# Editing a minibinder against a C40 family peptidase

The target is a C40 family peptidase from Streptomycetaceae.

Target sequence: MSPTVRNAIRWALGQLGTPYQWGGSCTNAHGPNPRDRCDCSSLMQRAYGTAGVEISRTTYTQINDGHPAPAAALRPGDLVFTEGTTVRPEHVAMFIGAGLVVHAPRPGRVVGVAPVDDMGQVLLAWRITP

Starting binder: MVKVFALVDDDGSVIIVVVFRDENGELRFARRKFPSIEEVTKETIRKKFAADLSEEQLKEVEEKYESIILDLLEQ

Co-folded model of the target and the binder:
């Protein structure tokens, strides 16, 4: 895996256990302010942003960042979009390998690692770096 | 069942994440850091994850030890 992808994954894993916050910026997930906590897409944006790659803020626009990846051959760093539709996905997670993703799942939960098989149908996958 | 992810960081340290089900069947994860690949042993894995995993789950992780080391060495 590339240094960029490794840095993005490492940063996302640093946010494990922090509360989900819809609309949160993911700028200080361990802090007391809910506005600084992560939602599904801001976790992706911030993780890649700290690795030097800018992607957009929402799932709806993140499907315009990067390149299509085959859902049957995911690689570490790939964004997997679930829920909603292929043109308007409602959830995103980062594949990290070993059949696992890191994501901020939903209100009342925390940033966590889960099997990709627990995400439901992968609607599409995006490879952010070549 | 137990799934394991391992990552070598730029400073040579190792992050290991274990995904497992707790006594209520809920998915959980635990993340632990090791100073280097050389510090990743069956003994240190068991010690670092003892508070999170059952004895049966610890044995599952130990059964994956050789694949974990091979994955780390390929990074």
């Amino acid at each position: 895996m590339s240094p960029t992808v490794r840095n993005a994954i490492r940063w996302a894993l640093g946010q494990l256990g922090t509360p989900y916050q819809w609309g949160g910026s993911c700028t200080n997930a361990h802090g007391p302010n809910p506005r600084d906590r992560c939602d599904c897409s801001s976790l992706m944006q911030r993780a890649y942003g700290t690795a030097g790659v800018e992607i957009s803020r929402t799932t709806y626009t993140q499907i315009n960042d990067g390149h299509p990846a085959p859902a049957a051959a995911l690689r570490p760093g790939d964004l997997v979009f679930t829920e909603g539709t292929t043109v308007r996905p409602e959830h995103v997670a980062m594949f990290i390998g070993a059949g696992l993703v890191v994501h901020a799942p939903r209100p009342g939960r925390v940033v966590g690692v889960a099997p990709v098989d627990d995400m439901g149908q992968v609607l599409l996958a995006w490879r952010i770096t070549p | 069942m137990v799934k394991v992810f391992a990552l070598v960081d730029d400073d040579g340290s190792v992050i290991i994440v274990v995904v497992f089900r707790d006594e209520n069947g809920e998915l959980r994860f635990a993340r632990r850091k090791f100073p280097s690949i050389e510090e990743v042993t069956k003994e240190t894995i068991r010690k670092k994850f003892a508070a999170d995993l059952s004895e049966e789950q610890l044995k599952e992780v130990e059964e994956k030890y050789e694949s974990i080391i091979l994955d780390l060495l390929e990074q």

All structures and binding effects described here are computed predictions, not measurements.

## 1. L7F

Binder L7, on strand 1, rests against target M1, R6 and R10. Is L7F predicted to make this a better binder?

No, a far worse one. The ring reaches target I9 and L13 but leaves M1, and binder D10 loses its salt bridge to R6. The extra bulk probably displaces the strand.

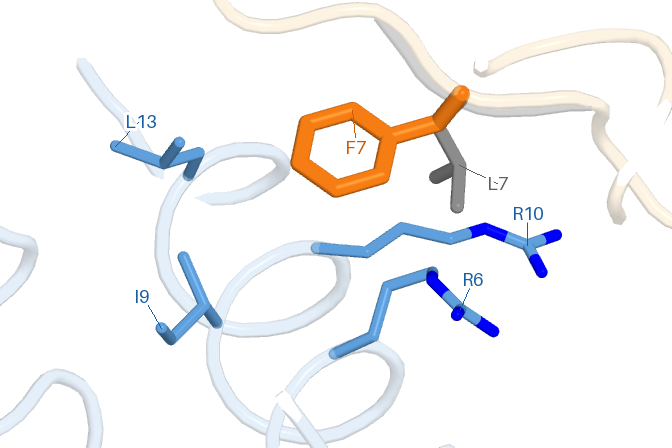
L7F near target R6, I9, R10 and L13, with the old binder overlaid on the new pose (old side chain gray, new orange, target blue). Here and below, any dashes link polar atoms that lie close in one sampled model; the description keeps to bonds found in a majority of the models.

## 2. D9E

Binder D9, also on strand 1, forms a salt bridge with target R10. Weaker or stronger in prediction: the binder with D9E?

Weaker. Glutamate still touches R10, but the bridge is gone. Its extra methylene seems to misplace the charge.

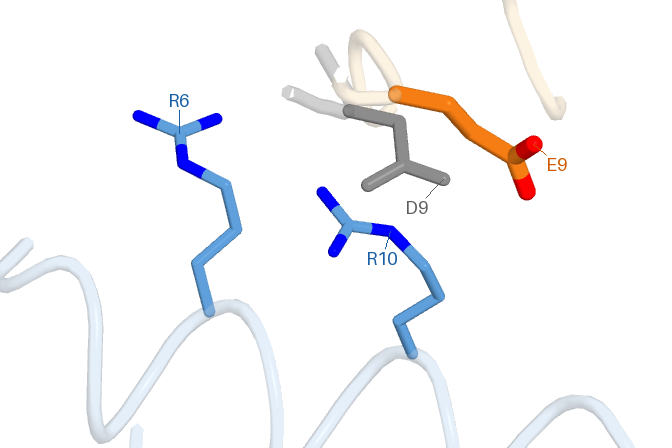
D9E near target R6 and R10.

## 3. R21V

On strand 2, binder R21 pairs with target D118. Does R21V weaken or strengthen the modelled association?

It weakens it greatly. Valine makes no lasting contact, and binder K3 slips off target P115. The charge pair likely anchors this edge of the interface.

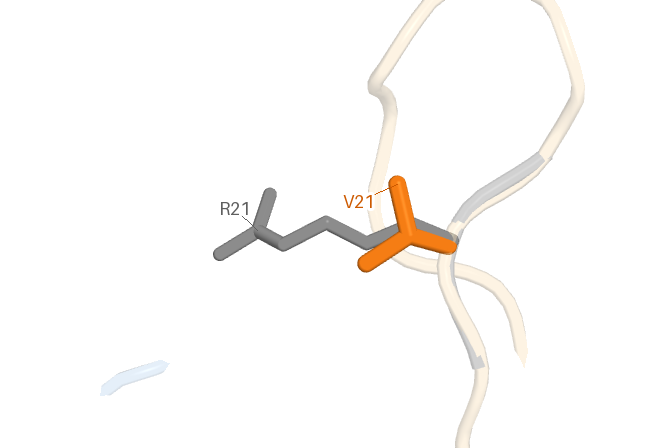
R21V, with the old binder overlaid on the new pose and no target residue close enough to draw.

## 4. K3F, F5M and F29L

Binder K3 lies against target L100 and P115, F5 against I9, L13 and I96, and F29 against L16 and G112. Should we expect K3F, F5M and F29L together to improve binding?

No, the mutant fares much worse and has no reliable docked position. Removing aromatic rings from hydrophobic patches may contribute, but the edits cannot be judged separately.

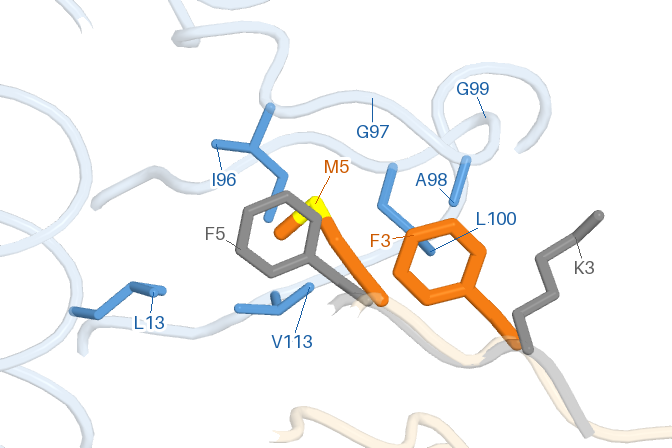
F5M and K3F overlaid on the parent's pose, near target L13, I96, L100 and V113.

## 5. L7F, D9I and R31I

Binder L7 and D9 both meet target R10, while R31, on strand 3, touches L16 and hydrogen-bonds to the L13 backbone. Is predicted binding weaker or stronger with L7F, D9I and R31I?

Far weaker, with no trustworthy placement. L7F was already costly alone, and the isoleucines can supply neither the salt bridge nor the side-chain hydrogen bond, which may compound the loss.

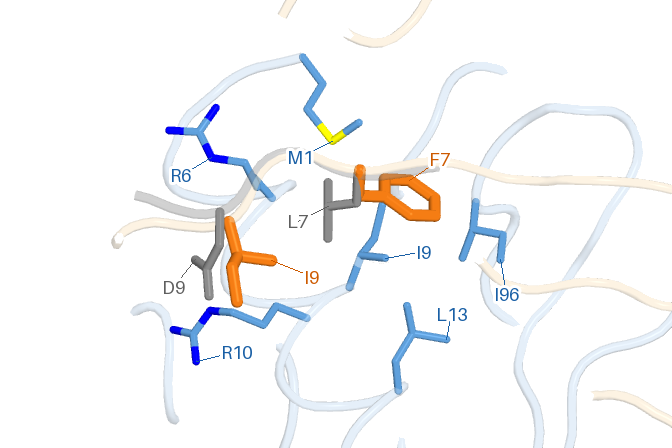
L7F and D9I overlaid on the parent's pose, near target R6, I9, R10 and L13.

## 6. D10W

Binder D10 sits in a loop and bridges to target R6. Does D10W loosen or tighten the predicted association?

It loosens it sharply, leaving the binder's position uncertain. A large, uncharged ring may fit poorly beside the target's arginines.

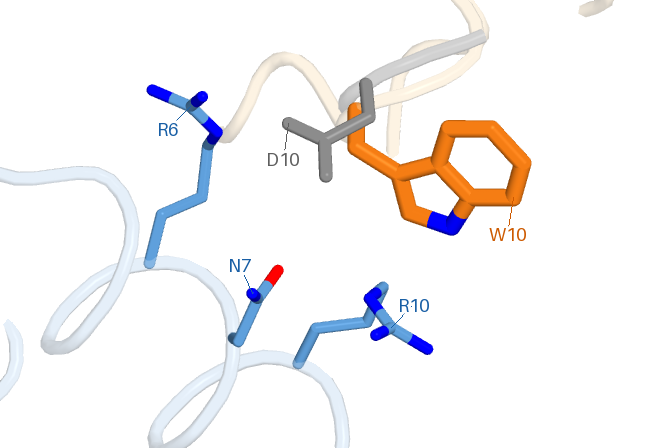
D10W overlaid on the parent's pose, near target R6, N7 and R10.

## 7. L7V

The parent's L7 spans target M1, R6 and R10. Does L7V give a better binder in the model?

No, a much poorer one. Valine reaches only R6. With phenylalanine apparently too bulky and valine too short, this site seems to select for leucine's size and shape.

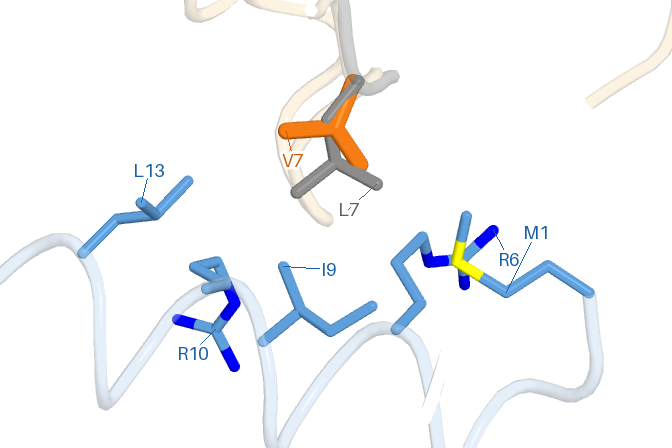
L7V near target M1, R6, I9, R10 and L13.

## 8. L70E

Binder L70, in helix 2, has no persistent contact with the target. Weaker or stronger, as computed: the binder with L70E?

Stronger, and this mutant becomes the parent. E70 does not engage the target either, so the contacts leave the gain unexplained.

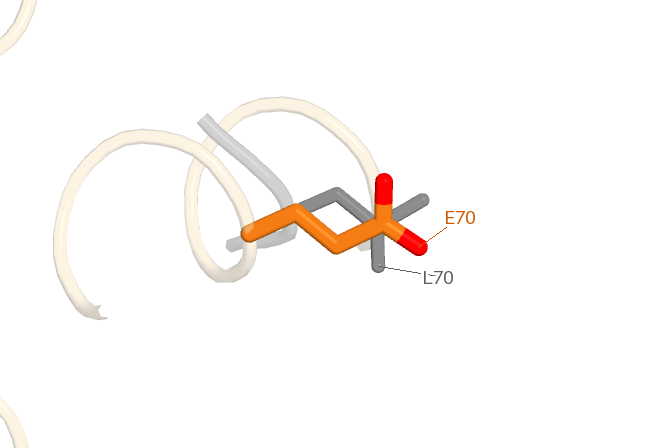
L70E, with no target residue close enough to draw.

## 9. D9E

In the new parent, binder D9 still pairs with target R10. Does D9E weaken or strengthen the predicted association here?

It weakens it again. E9 only grazes R10, and binder L7 loses target M1. Charge alone appears insufficient without aspartate's shorter reach.

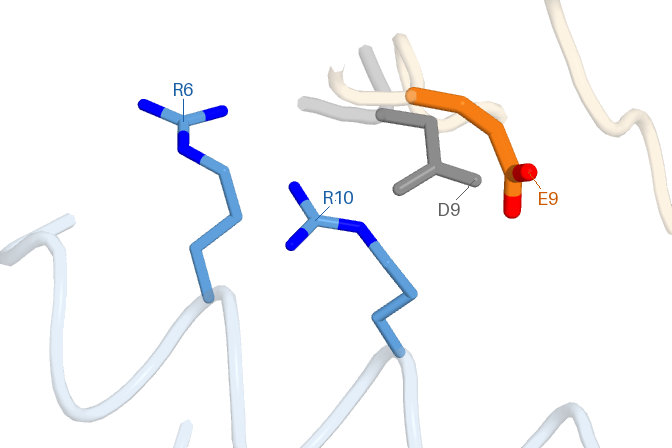
D9E near target R6 and R10.

## 10. V8L, D10F and V17M

Binder V8 hydrogen-bonds through the backbone to target R6, D10 now bridges to both R6 and R10, and V17 touches L13 and V113. Are V8L, D10F and V17M predicted to help?

No, they hurt. L8 and M17 keep their predecessors' contacts, while F10 trades the salt bridges for packing against target P3, R6, N7 and R10. Binder F29 gains target V113, but V19 loses P115 and R31 loses L16. Either the lost charge or these shifts could be responsible.

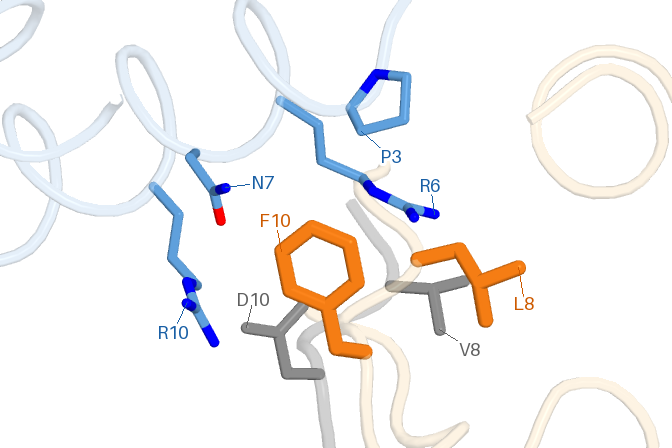
D10F and V8L near target P3, R6, N7 and R10.

## 11. L7F

With E70 in place, binder L7 still meets target M1, R6 and R10. Is modelled binding weaker or stronger with L7F?

Much weaker, as before. The ring again reaches target I9 and L13, while binder F5 leaves I9 and V8's hydrogen bond moves from R6 to R10. The new packing apparently disturbs the neighbors.

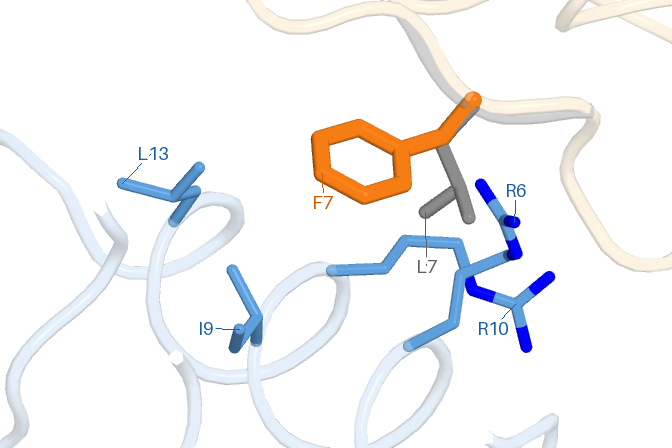
L7F near target R6, I9, R10 and L13, with the old binder overlaid on the new pose.

## 12. I15Y, L27E and F29N

Binder I15 brushes target R10 and L13. On strand 3, L27 lies against target P115 and D118, and F29 against L16 and G112. Do I15Y, L27E and F29N weaken or strengthen the computed association?

They weaken it. Y15 makes no stable contact, and N29 gains a hydrogen bond to the target's V113 backbone but leaves L16. E27 puts negative charge beside target D118, whose bridge to binder R21 disappears, and binder V19 loses L100 and P115. Repulsion is a plausible cause, though no edit is isolated.

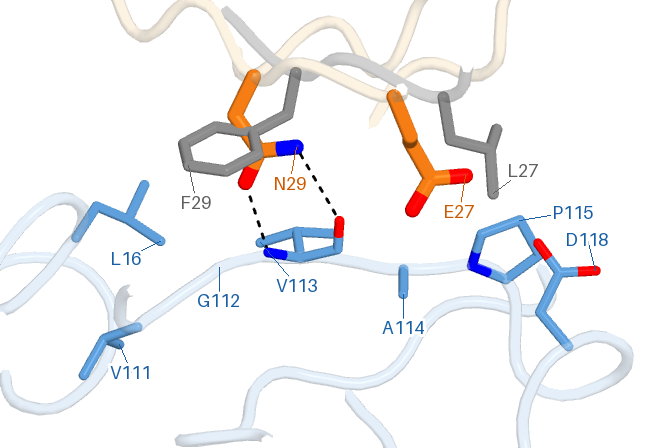
F29N and L27E near target L16, G112, V113, P115 and D118.

## 13. D10E

The parent's D10 pairs with target R6 and R10. Does D10E make a better binder in prediction?

No, it is about the same, and the parent stays. E10 merely skims target N7, losing the bridges, and binder V8's hydrogen bond goes too. These contacts seem dispensable, at least while the residue remains acidic.

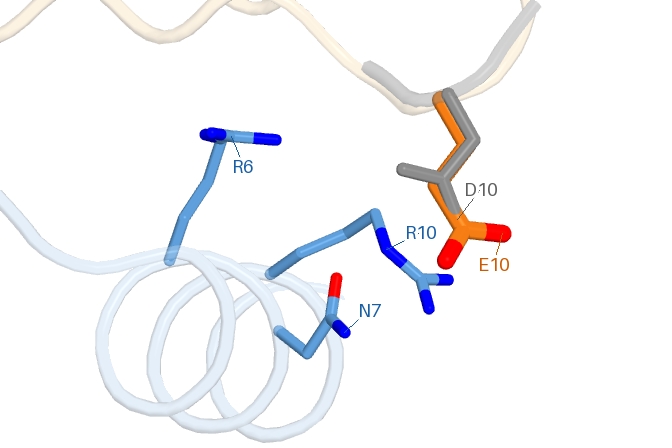
D10E near target R6, N7 and R10.

## 14. V19A, F29W and D71S

Binder V19 touches target L100, V113 and P115, F29 covers L16 and G112, and D71, in helix 2, has no regular target partner. Weaker or stronger in the model: the binder with V19A, F29W and D71S?

Stronger, so all three pass into the new parent. W29 extends its coverage to target G17 and V113, A19 scarcely reaches L100 and V113, and S71 stays out of contact. A broad ring may suit the flat surface that glycines offer, but the gain belongs to the edits as a set.

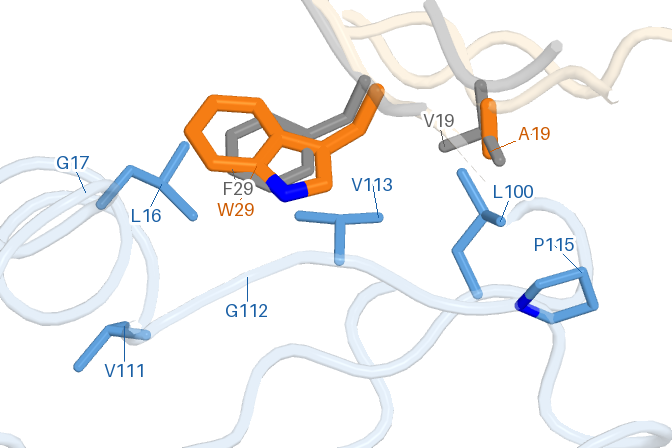
F29W and V19A near target L16, G17, L100, G112 and V113.

## 15. A19V, E62F and L73E

Binder A19 lightly touches target L100 and V113, while E62 and L73, in helix 2, make no sustained contact. Do A19V, E62F and L73E weaken or strengthen the expected association?

They do neither, and none is kept. V19 regains its packing on target L100, V113 and P115, while F62 and E73 remain unengaged. Position 19 seems to accept either small side chain, unless the helix edits mask a difference.

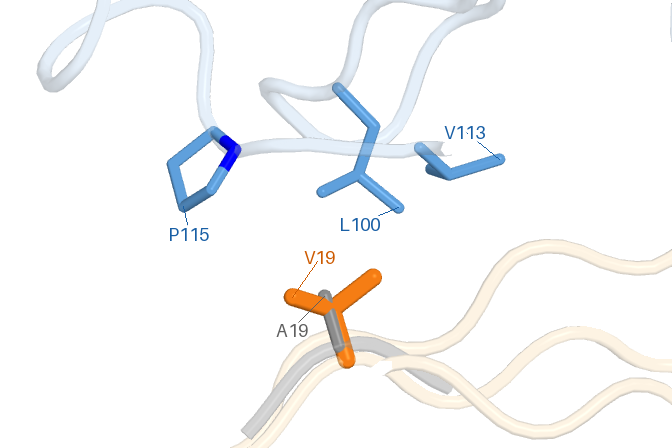
A19V near target L100, V113 and P115.

## 16. F5E

Binder F5 nestles against target I9, L13, I96 and G97. Is F5E predicted to improve the binder?

No, it worsens it. Glutamate touches only target G97 and A98, probably because a charged group is a poor partner for the hydrophobic patch the ring covered.

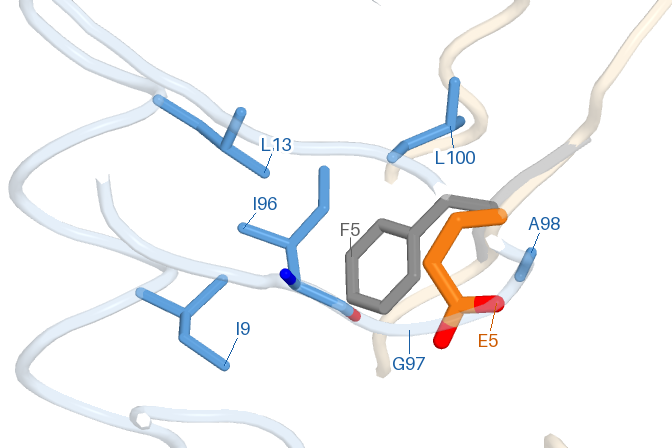
F5E near target I9, L13, I96, G97 and A98.

## What the predictions favor

The best design carries V19A, F29W, L70E and D71S. It is predicted to bind better than the start, with a confidently modelled interface.

Final binder: MVKVFALVDDDGSVIIVVAFRDENGELRWARRKFPSIEEVTKETIRKKFAADLSEEQLKEVEEKYESIIESLLEQ

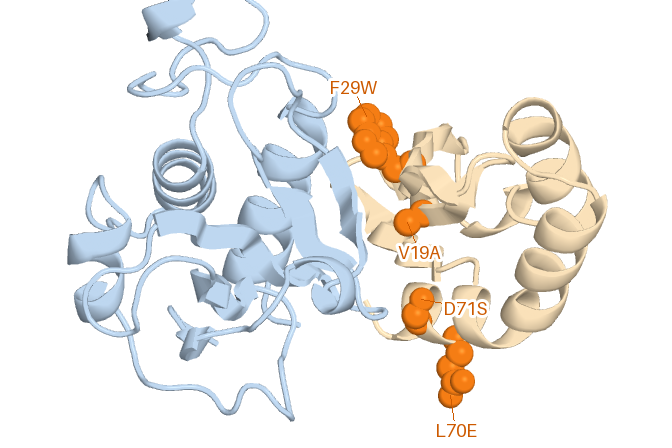
The final complex, with the target pale blue, the binder pale orange and side chains that differ from the start shown as orange spheres.

The predictions favor a binder sheet with well-fitted hydrophobic side chains: phenylalanine at 5 against target I9, L13 and I96, leucine at 7 against R6 and R10, and probably a large aromatic at 29 over L16, G17, G112 and V113. Binder K3, V17, L27 and R31 complete the surface, though none was tested alone.

They also favor charge pairs at the edges, with aspartate at binder position 9 for target R10 and arginine at 21 for target D118. Position 10 accepts either acid, and 19 appears to take alanine or valine.

The changes to avoid are phenylalanine or valine at 7, glutamate at 5 or 9, loss of R21, a bulky ring at 10 and, less certainly, an acid at 27 beside target D118.